User: The target is a HEPN domain-containing protein from Leptospira.

Target sequence: MLHNDPSSPIVWLTHAKSDLLLSKFYDSKEILLNQLCYHAQQSVEKSIKAILIQSKVNFKFTHNIKNLIASLPQEIEKPNFFKDLPILTDYAVSTRYPGDYEEILLSEYKTAIFLAQQTFDWAEAILKK

Starting minibinder sequence: NPKKPATSEESRLAFKEIRKIQRRIMEKARETSSDEKLKEKLEEIFEEIFKAFFAQDGYINVKKLFRDRAQKIKDIGVSEEVIEVLEEAIN

In silico complex, binder last:
Amino acid sequence: MLHNDPSSPIVWLTHAKSDLLLSKFYDSKEILLNQLCYHAQQSVEKSIKAILIQSKVNFKFTHNIKNLIASLPQEIEKPNFFKDLPILTDYAVSTRYPGDYEEILLSEYKTAIFLAQQTFDWAEAILKK
Amino acid sequence: NPKKPATSEESRLAFKEIRKIQRRIMEKARETSSDEKLKEKLEEIFEEIFKAFFAQDGYINVKKLFRDRAQKIKDIGVSEEVIEVLEEAIN
């Protein structure tokens, strides 16, 4: 049950799952979409880090999804949607305070959680083989 | 289209352009109507635009994404002011 070992790929994936679940909590309508999109970005970031850890790749501490993807070994097949993942980076960089971001429409939010789900499923499939 | 697949940076910039156009349309729709059903229908069309954007495996054409759905946007009953914003984006 220890969810704090940074050398464990499964621990990173567990944290990614928690962020993914949080990102989907729109039904209350009281939670602002920027907060949910932040968790979508965090899920993607941690899903990729799980695979980097599994691959024993030393990576820099970053929210920049493009740089994390670039660190993946060549033998790891990247689905086509990976070209789109870097659009999520801004949600971690500029979503903390009023005035830091432009309005996020519902359609944009749905896109963010879709990408987060796809990325999580990709990482999970790799770790479960 | 047999052109090279879009790079991650091209995709990111296109995504930002799509967001900008959608926000301008929605802002104008809110200014010219209080109909929540109209706004919901706009969001559904916006979702279709994103789905088409992510389904592309080649050249990204943001104007075409909106142009292909322009009549659908007009048909839900948006104001003339909203139509002007849409036309500006696709021309």
């Amino acid at each position: 049950m220890l969810h704090n070992d940074p050398s464990s790929p499964i621990v990173w994936l567990t944290h990614a799952k928690s962020d993914l679940l949080l990102s989907k909590f729109y039904d209350s309508k009281e939670i602002l979409l920027n907060q949910l999109c932040y968790h979508a970005q965090q899920s993607v970031e941690k899903s990729i880090k799980a695979i980097l850890i599994q691959s024993k790749v030393n990576f820099k501490f970053t929210h920049n999804i493009k740089n994390l993807i670039a660190s993946l070994p060549q033998e790891i097949e990247k689905p086509n949607f990976f070209k789109d993942l870097p659009i999520l980076t801004d949600y971690a960089v500029s979503t903390r305070y009023p005035g830091d971001y432009e309005e996020i429409l519902l359609s944009e939010y749905k896109t963010a959680i879709f990408l987060a789900q796809q990325t999580f499923d990709w990482a999970e499939a790799i770790l479960k083989k | 289209n047999p052109k090279k697949p879009a790079t991650s940076e091209e995709s990111r910039l296109a995504f930002k352009e799509i967001r900008k156009i959608q926000r301008r349309i929605m802002e104008k729709a809110r200014e010219t109507s209080s109909d929540e059903k109209l706004k919901e229908k706009l969001e559904e069309i916006f979702e279709e635009i994103f789905k088409a954007f992510f389904a592309q495996d080649g050249y990204i054409n943001v104007k075409k994404l909106f142009r292909d759905r322009a009549q659908k946007i007009k048909d839900i009953g948006v104001s003339e002011e909203v139509i002007e914003v849409l036309e500006e984006a696709i021309n």

Model: The structures and effects described here are computed predictions, plausible but not verified by measurement.

User: True or false: Arg23Glu would cost the binder some of its binding to the target.

Model: True, the predicted loss is large. Arg23, in the binder's first helix, lies against the target's Glu102, Glu103 and Leu105 and forms a salt bridge with Glu102. The variant cannot be placed reliably, but a negative charge beside those glutamates would probably be repelled.

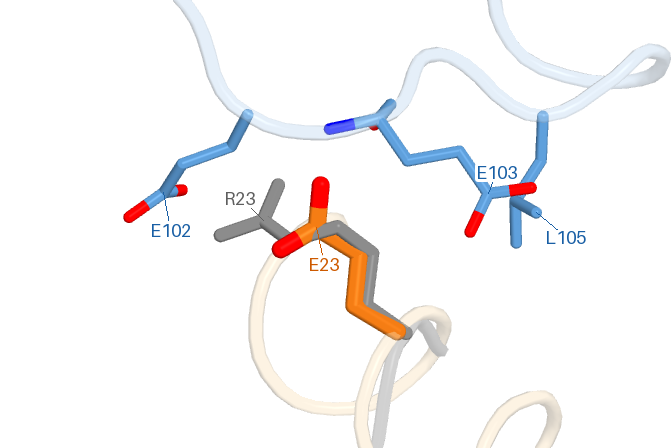
Arg23Glu laid onto the earlier design's pose, with the old side chain gray, the new one orange, and target residues Glu102, Glu103 and Leu105 blue. Here and below, any dashes link polar atoms that lie close in one sampled model; the text counts only contacts that most of the models share.

User: Evaluate Phe50Tyr: better binder, worse binder, or equivalent?

Model: Equivalent, as modelled. In the binder's second helix, either ring rests on the target's Ser107 and Glu108, and the added hydroxyl finds no hydrogen-bond partner on the target. Nearby, binder Gln22 picks up contact with target Leu105 while binder Arg23 and Phe46 lose it. The start remains the best design so far.

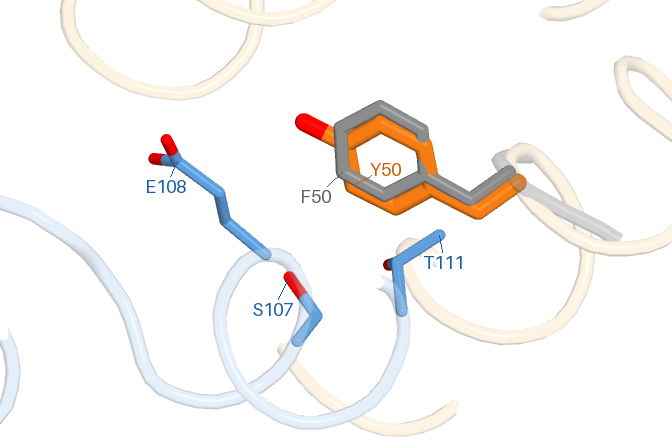
Phe50Tyr with target residues Ser107, Glu108 and Thr111.

User: Should I prioritize Asp57Leu when choosing which binders to make?

Model: No, deprioritize it; predicted binding falls. Asp57 sits in a binder loop and only grazes the target's Asn80. The leucine design has no dependable bound arrangement, so the contacts do not explain the loss.

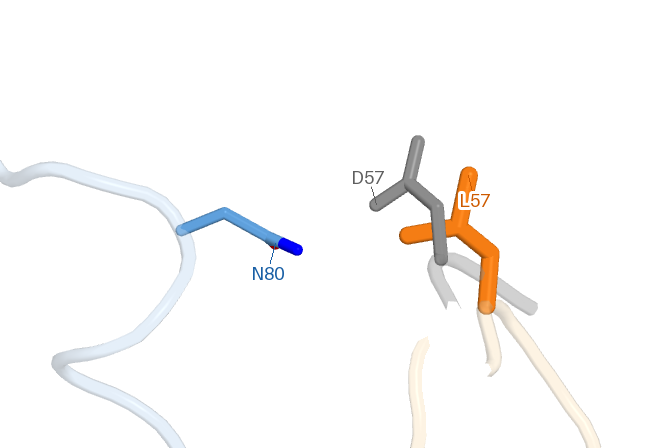
Asp57Leu with target residue Asn80.

User: True or false: Ser11Arg would cost the binder some of its binding.

Model: False; it is predicted to gain binding. Ser11, in the binder's first helix, hydrogen-bonds to the target's Asp84. Arginine makes that a salt bridge and lies along both Asp84 and neighboring Lys83, which apparently outweighs having the lysine's positive charge close by. Salt bridges also appear from binder Arg19 to target Glu102 and from binder Asp57 to target Lys83. This becomes the best design so far, and Ser11Arg is carried forward.

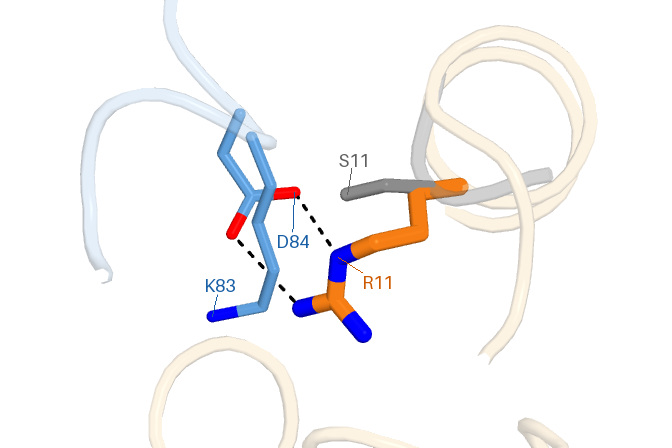
Ser11Arg with target residues Lys83 and Asp84.

User: Evaluate Phe54Leu on that background: better, worse, or equivalent?

Model: A better binder, by prediction. Phe54, in the binder's second helix, contacts the target's Asp84, Ile87, Thr111 and Leu115. Leucine keeps Asp84 and Thr111, trades the others for target Phe114, and hydrogen-bonds through its backbone to target Lys83. Elsewhere, binder Gln22 gains a hydrogen bond to target Ser107, and binder Arg19 loses its bridge to target Glu102. The smaller hydrophobic side chain may fit more easily between the target's helices. Phe54Leu joins Ser11Arg in the best design so far.

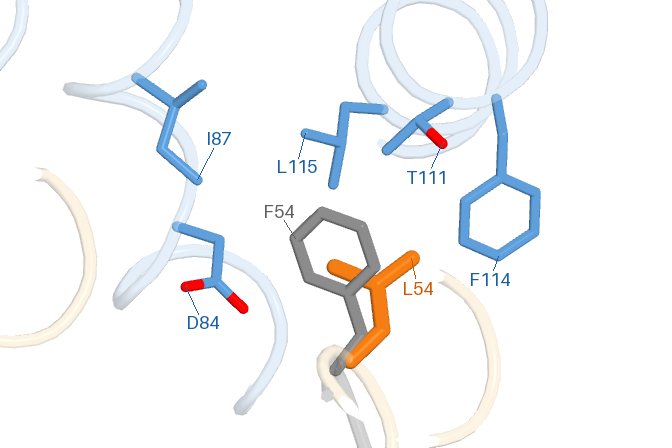
Phe54Leu with target residues Asp84, Ile87, Thr111, Phe114 and Leu115.

User: Should I prioritize Ser8Gln?

Model: No particular reason; expected binding is about unchanged. In the best design so far, Ser8 of the binder's first helix only brushes the target's Lys83 and Pro86. Glutamine settles against both and hydrogen-bonds to the backbone of target Phe82, while binder Arg19 regains its bridge to target Glu102. The cost of ordering a longer side chain may cancel these gains. Ser8 stays.

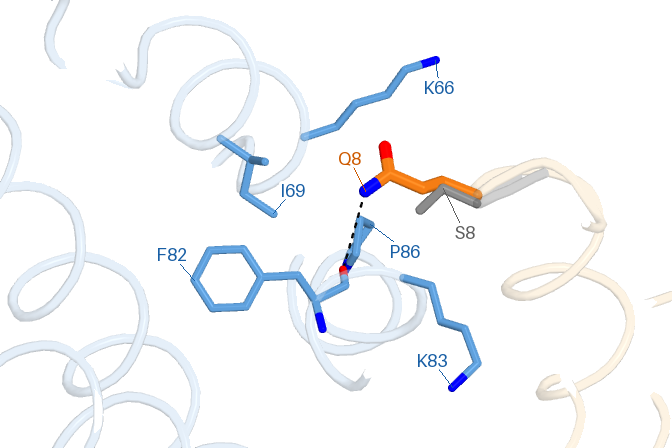
Ser8Gln with target residues Lys66, Ile69, Phe82, Lys83 and Pro86.

User: True or false: Phe50Thr would weaken binding to the target.

Model: False; binding is retained in the model. Threonine gives up the ring's packing against target Ser107 and Glu108 and scarcely reaches Ser107 and Thr111. Binder Phe15 gains contact with target Thr111, while hydrogen bonds from binder Glu43 to target Ser107 and from binder Leu54 to target Lys83 disappear. The ring seems dispensable, but the substitution is not kept.

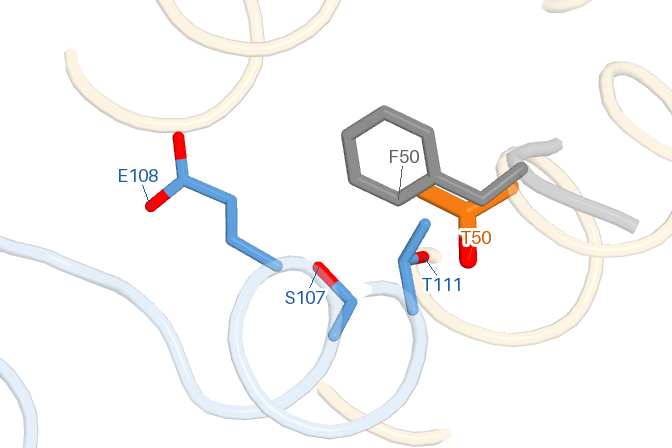
Phe50Thr with target residues Ser107, Glu108 and Thr111.

User: Evaluate Lys20Arg: better binder, worse binder, or equivalent?

Model: Equivalent, according to the prediction. Lys20, in the binder's first helix, makes only glancing contact with target Glu102, and arginine finds no lasting partner. Keeping the same charge at the edge of the interface appears to matter little, and Lys20 stays.

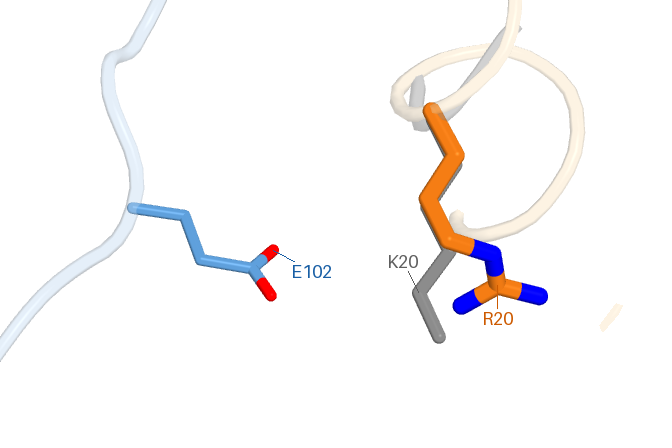
Lys20Arg with target residue Glu102.

User: Should I prioritize a design with Glu47Lys?

Model: No, deprioritize it; predicted binding falls sharply. Glu47, in the binder's second helix, rests against the target's Ser107 and Lys110 and forms a salt bridge with the latter. Lysine loses that packing and puts a positive charge beside Lys110. Turning attraction into repulsion is the likely cause.

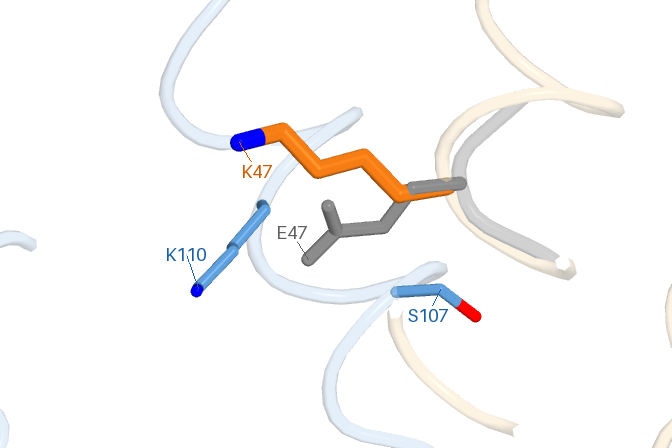
Glu47Lys with target residues Ser107 and Lys110.

User: True or false: Met26Thr would cost the binder some binding.

Model: False; computed binding holds about level. Met26, in the binder's first helix, touches the target's Leu105, and so does threonine, which may be enough here. Binder Arg23 loses its packing against target Glu103, and binder Glu43 loses hydrogen bonds to target Ser107 and the backbone of target Leu106, with little apparent cost. Met26 is retained.

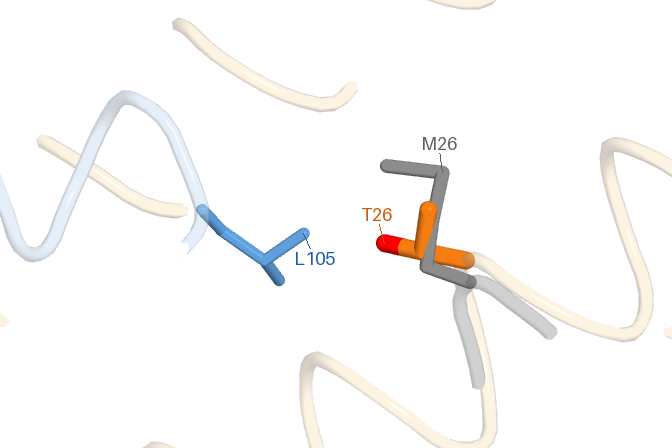
Met26Thr with target residue Leu105.

User: Evaluate Phe46Arg: better, worse, or equivalent?

Model: A far worse binder, as predicted. Phe46, in the binder's second helix, makes a hydrophobic contact with the target's Leu105. The model settles on no convincing placement for the arginine variant, so its contacts are unknown. A charge probably suits this nonpolar spot poorly, and it could also disturb the binder's own packing.

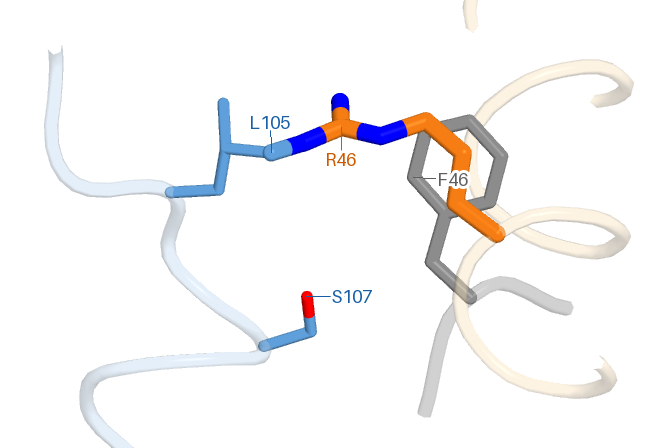
Phe46Arg with target residues Leu105 and Ser107.

User: Should I prioritize Arg11Trp when choosing what to make?

Model: No; modelled binding drops steeply. Tryptophan still leans on target Lys83 and hydrogen-bonds to target Asp84, but the salt bridge and packing with Asp84 are gone. Binder Asp57 also loses a hydrogen bond to target Asn80. A rigid, bulky, neutral ring seems a poor replacement for a flexible positive side chain.

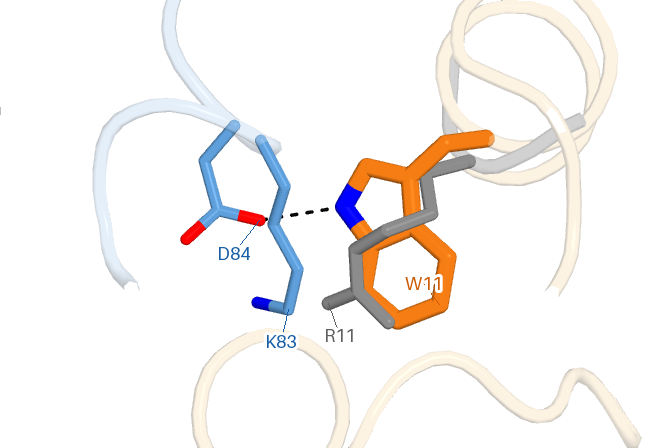
Arg11Trp with target residues Lys83 and Asp84.

User: True or false: Arg11Ala would cost the binder some of its binding.

Model: True, binding is predicted to weaken, though less than with tryptophan. Alanine hardly reaches the target's Lys83, Asp84 and Ile87. Removing the like charge near Lys83 apparently does not repay the lost salt bridge and packing, so the binder keeps Arg11.

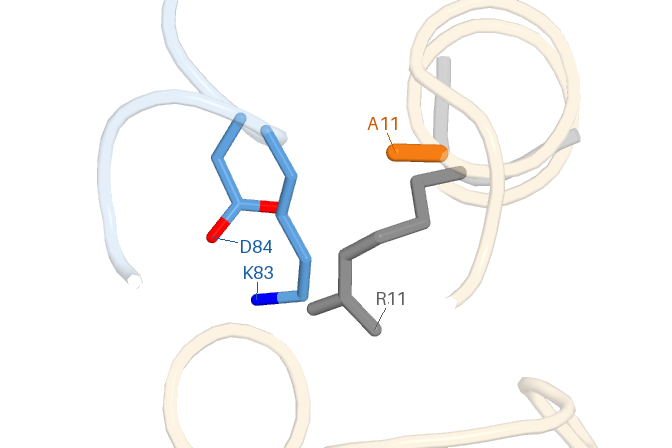
Arg11Ala with target residues Lys83 and Asp84.

User: Evaluate Leu54Glu: better binder, worse binder, or equivalent?

Model: A much worse binder in the model. Glutamate keeps the backbone hydrogen bond to target Lys83 and the contact with target Phe114, but loses leucine's packing against target Asp84 and Thr111. Partly burying a charge is probably costly, and the acidic Asp84 may add repulsion.

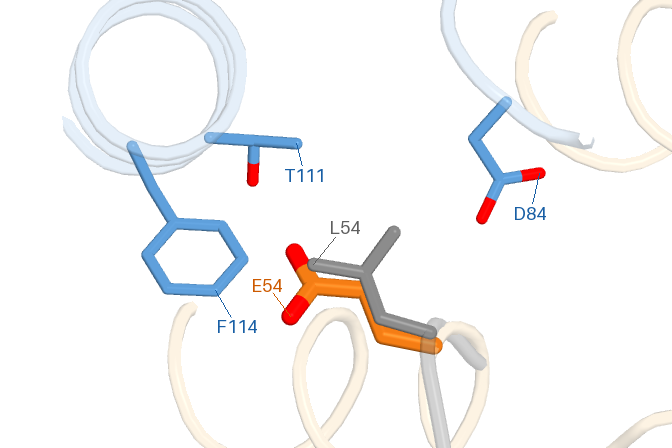
Leu54Glu with target residues Asp84, Thr111 and Phe114.

User: Should I prioritize Asn91Gln?

Model: No particular reason; predicted binding is essentially the same. This is the binder's C-terminal residue, and neither amide keeps in contact with the target. The substitution is not carried forward.

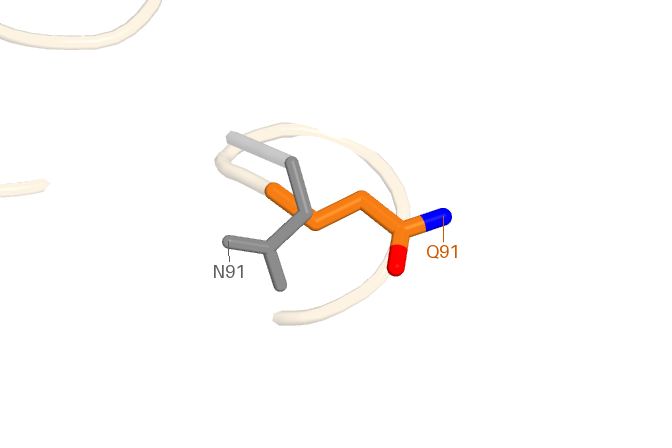
Asn91Gln, with no target residue close enough to be drawn.

User: True or false: Phe50Ile would reduce binding to the target.

Model: True, some binding is expected to be lost. Isoleucine keeps contact with target Ser107 and exchanges target Glu108 for Thr111, while binder Leu54 loses contact with target Phe114. Threonine is also branched and is tolerated, so branching alone is not the explanation. Isoleucine's larger branched shape may unsettle the neighboring leucine.

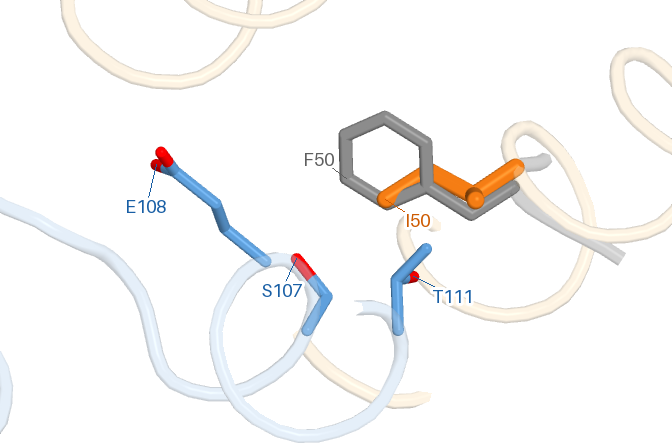
Phe50Ile with target residues Ser107, Glu108 and Thr111.

User: Evaluate Leu54Lys: better, worse, or equivalent?

Model: Far worse, by prediction. Like glutamate, lysine retains the backbone bond to target Lys83 and contact with target Phe114 but loses target Asp84 and Thr111. Binder Arg11 also stops packing against Asp84, and binder Glu27 comes near the like-charged target Glu103, although binder Arg19 regains its bridge to target Glu102. Since both charges fare badly, the position seems to need a nonpolar side chain.

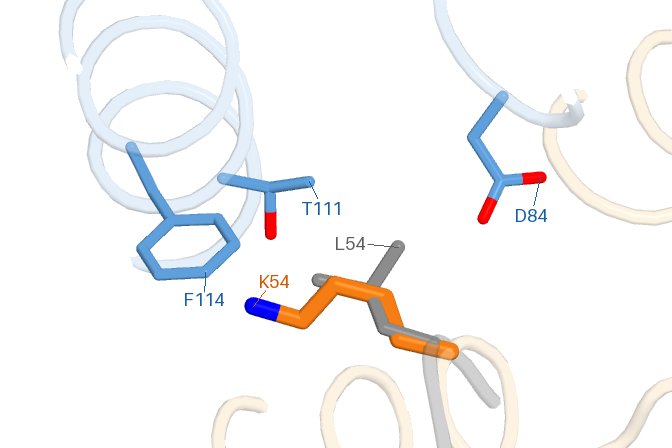
Leu54Lys with target residues Asp84, Thr111 and Phe114.

User: Should I prioritize Phe50Asn?

Model: Yes, prioritize it; predicted binding rises. Where the ring lies against target Ser107 and Glu108, asparagine instead hydrogen-bonds to the Ser107 backbone and to target Thr111. Binder Arg12 gains contact with target Pro86, binder Phe15 shifts from target Glu108 to Thr111, and binder Gln22 loses its hydrogen bond to Ser107. The amide plausibly has the reach and geometry to satisfy polar groups that threonine and tyrosine do not. Phe50Asn is added to the best design so far.

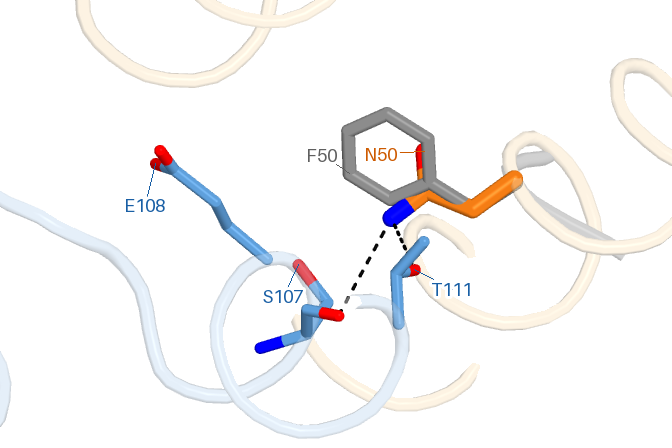
Phe50Asn with target residues Ser107, Glu108 and Thr111.

User: True or false: Asp57Ser would cost the binder some binding.

Model: False; binding is predicted to be retained. In this background, binder Asp57 hydrogen-bonds to target Asn80 and forms a salt bridge with target Lys83, whereas serine holds no stable contact. Those interactions seem to add little. Leucine's loss here might therefore reflect its bulk or greasiness, although that comparison uses the starting background. Asp57 stays.

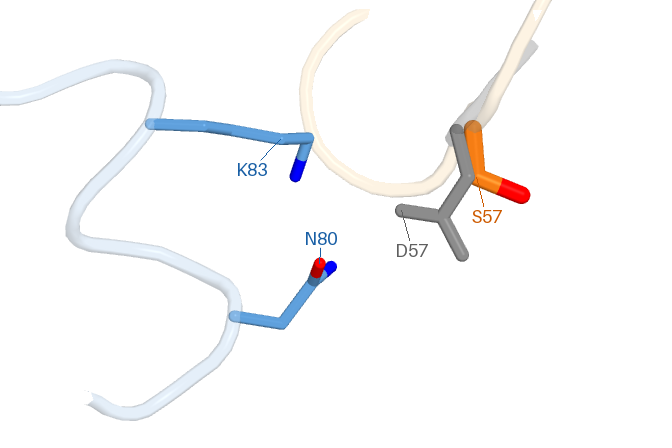
Asp57Ser with target residues Asn80 and Lys83.

User: Which design is best overall?

Model: Ser11Arg + Phe50Asn + Phe54Leu. It is predicted to bind far better than the start, and its interface is modelled with confidence.

Final sequence: NPKKPATSEERRLAFKEIRKIQRRIMEKARETSSDEKLKEKLEEIFEEINKAFLAQDGYINVKKLFRDRAQKIKDIGVSEEVIEVLEEAIN

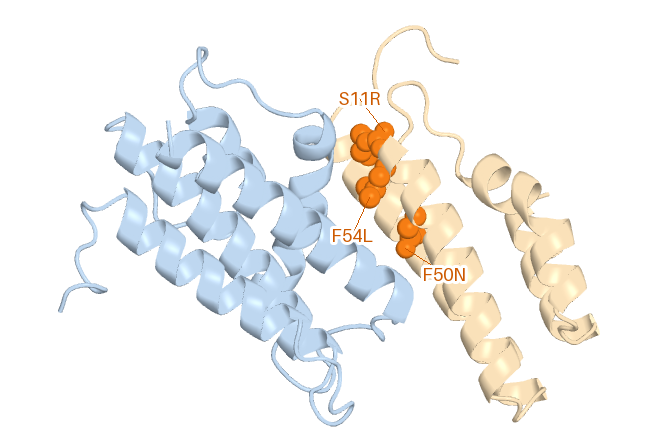
The whole final complex, with the target pale blue, the binder pale orange, and the side chains changed by Ser11Arg + Phe50Asn + Phe54Leu as orange spheres.

User: What does this target want from a binder?

Model: The predictions favor positive side chains along the binder's first helix, facing the target's acidic residues. The best supported are binder Arg11 against target Asp84 and binder Arg23 against target Glu102. Binder Arg12 and Lys16 also pair with target Asp90, binder Arg19 with target Glu108, and binder Arg30 with target Glu103, though no substitution tests them.

On the second helix, they favor glutamate at 47 for target Lys110, a hydrophobic residue such as phenylalanine at 46 for target Leu105, asparagine at 50 to hydrogen-bond with target Ser107 and Thr111, and leucine at 54 against target Asp84 and Phe114. Binder positions 8, 20, 26 and 91 tolerate the substitutions tried, and 57 accepts serine.

They argue against reversing the binder's charge at 23 or 47, placing arginine at 46 or either charge at 54, replacing Arg11 with alanine or tryptophan, and using isoleucine at 50 or leucine at 57. Extra contacts alone do not ensure better predicted binding; matching the local charge, shape and polarity appears to matter more.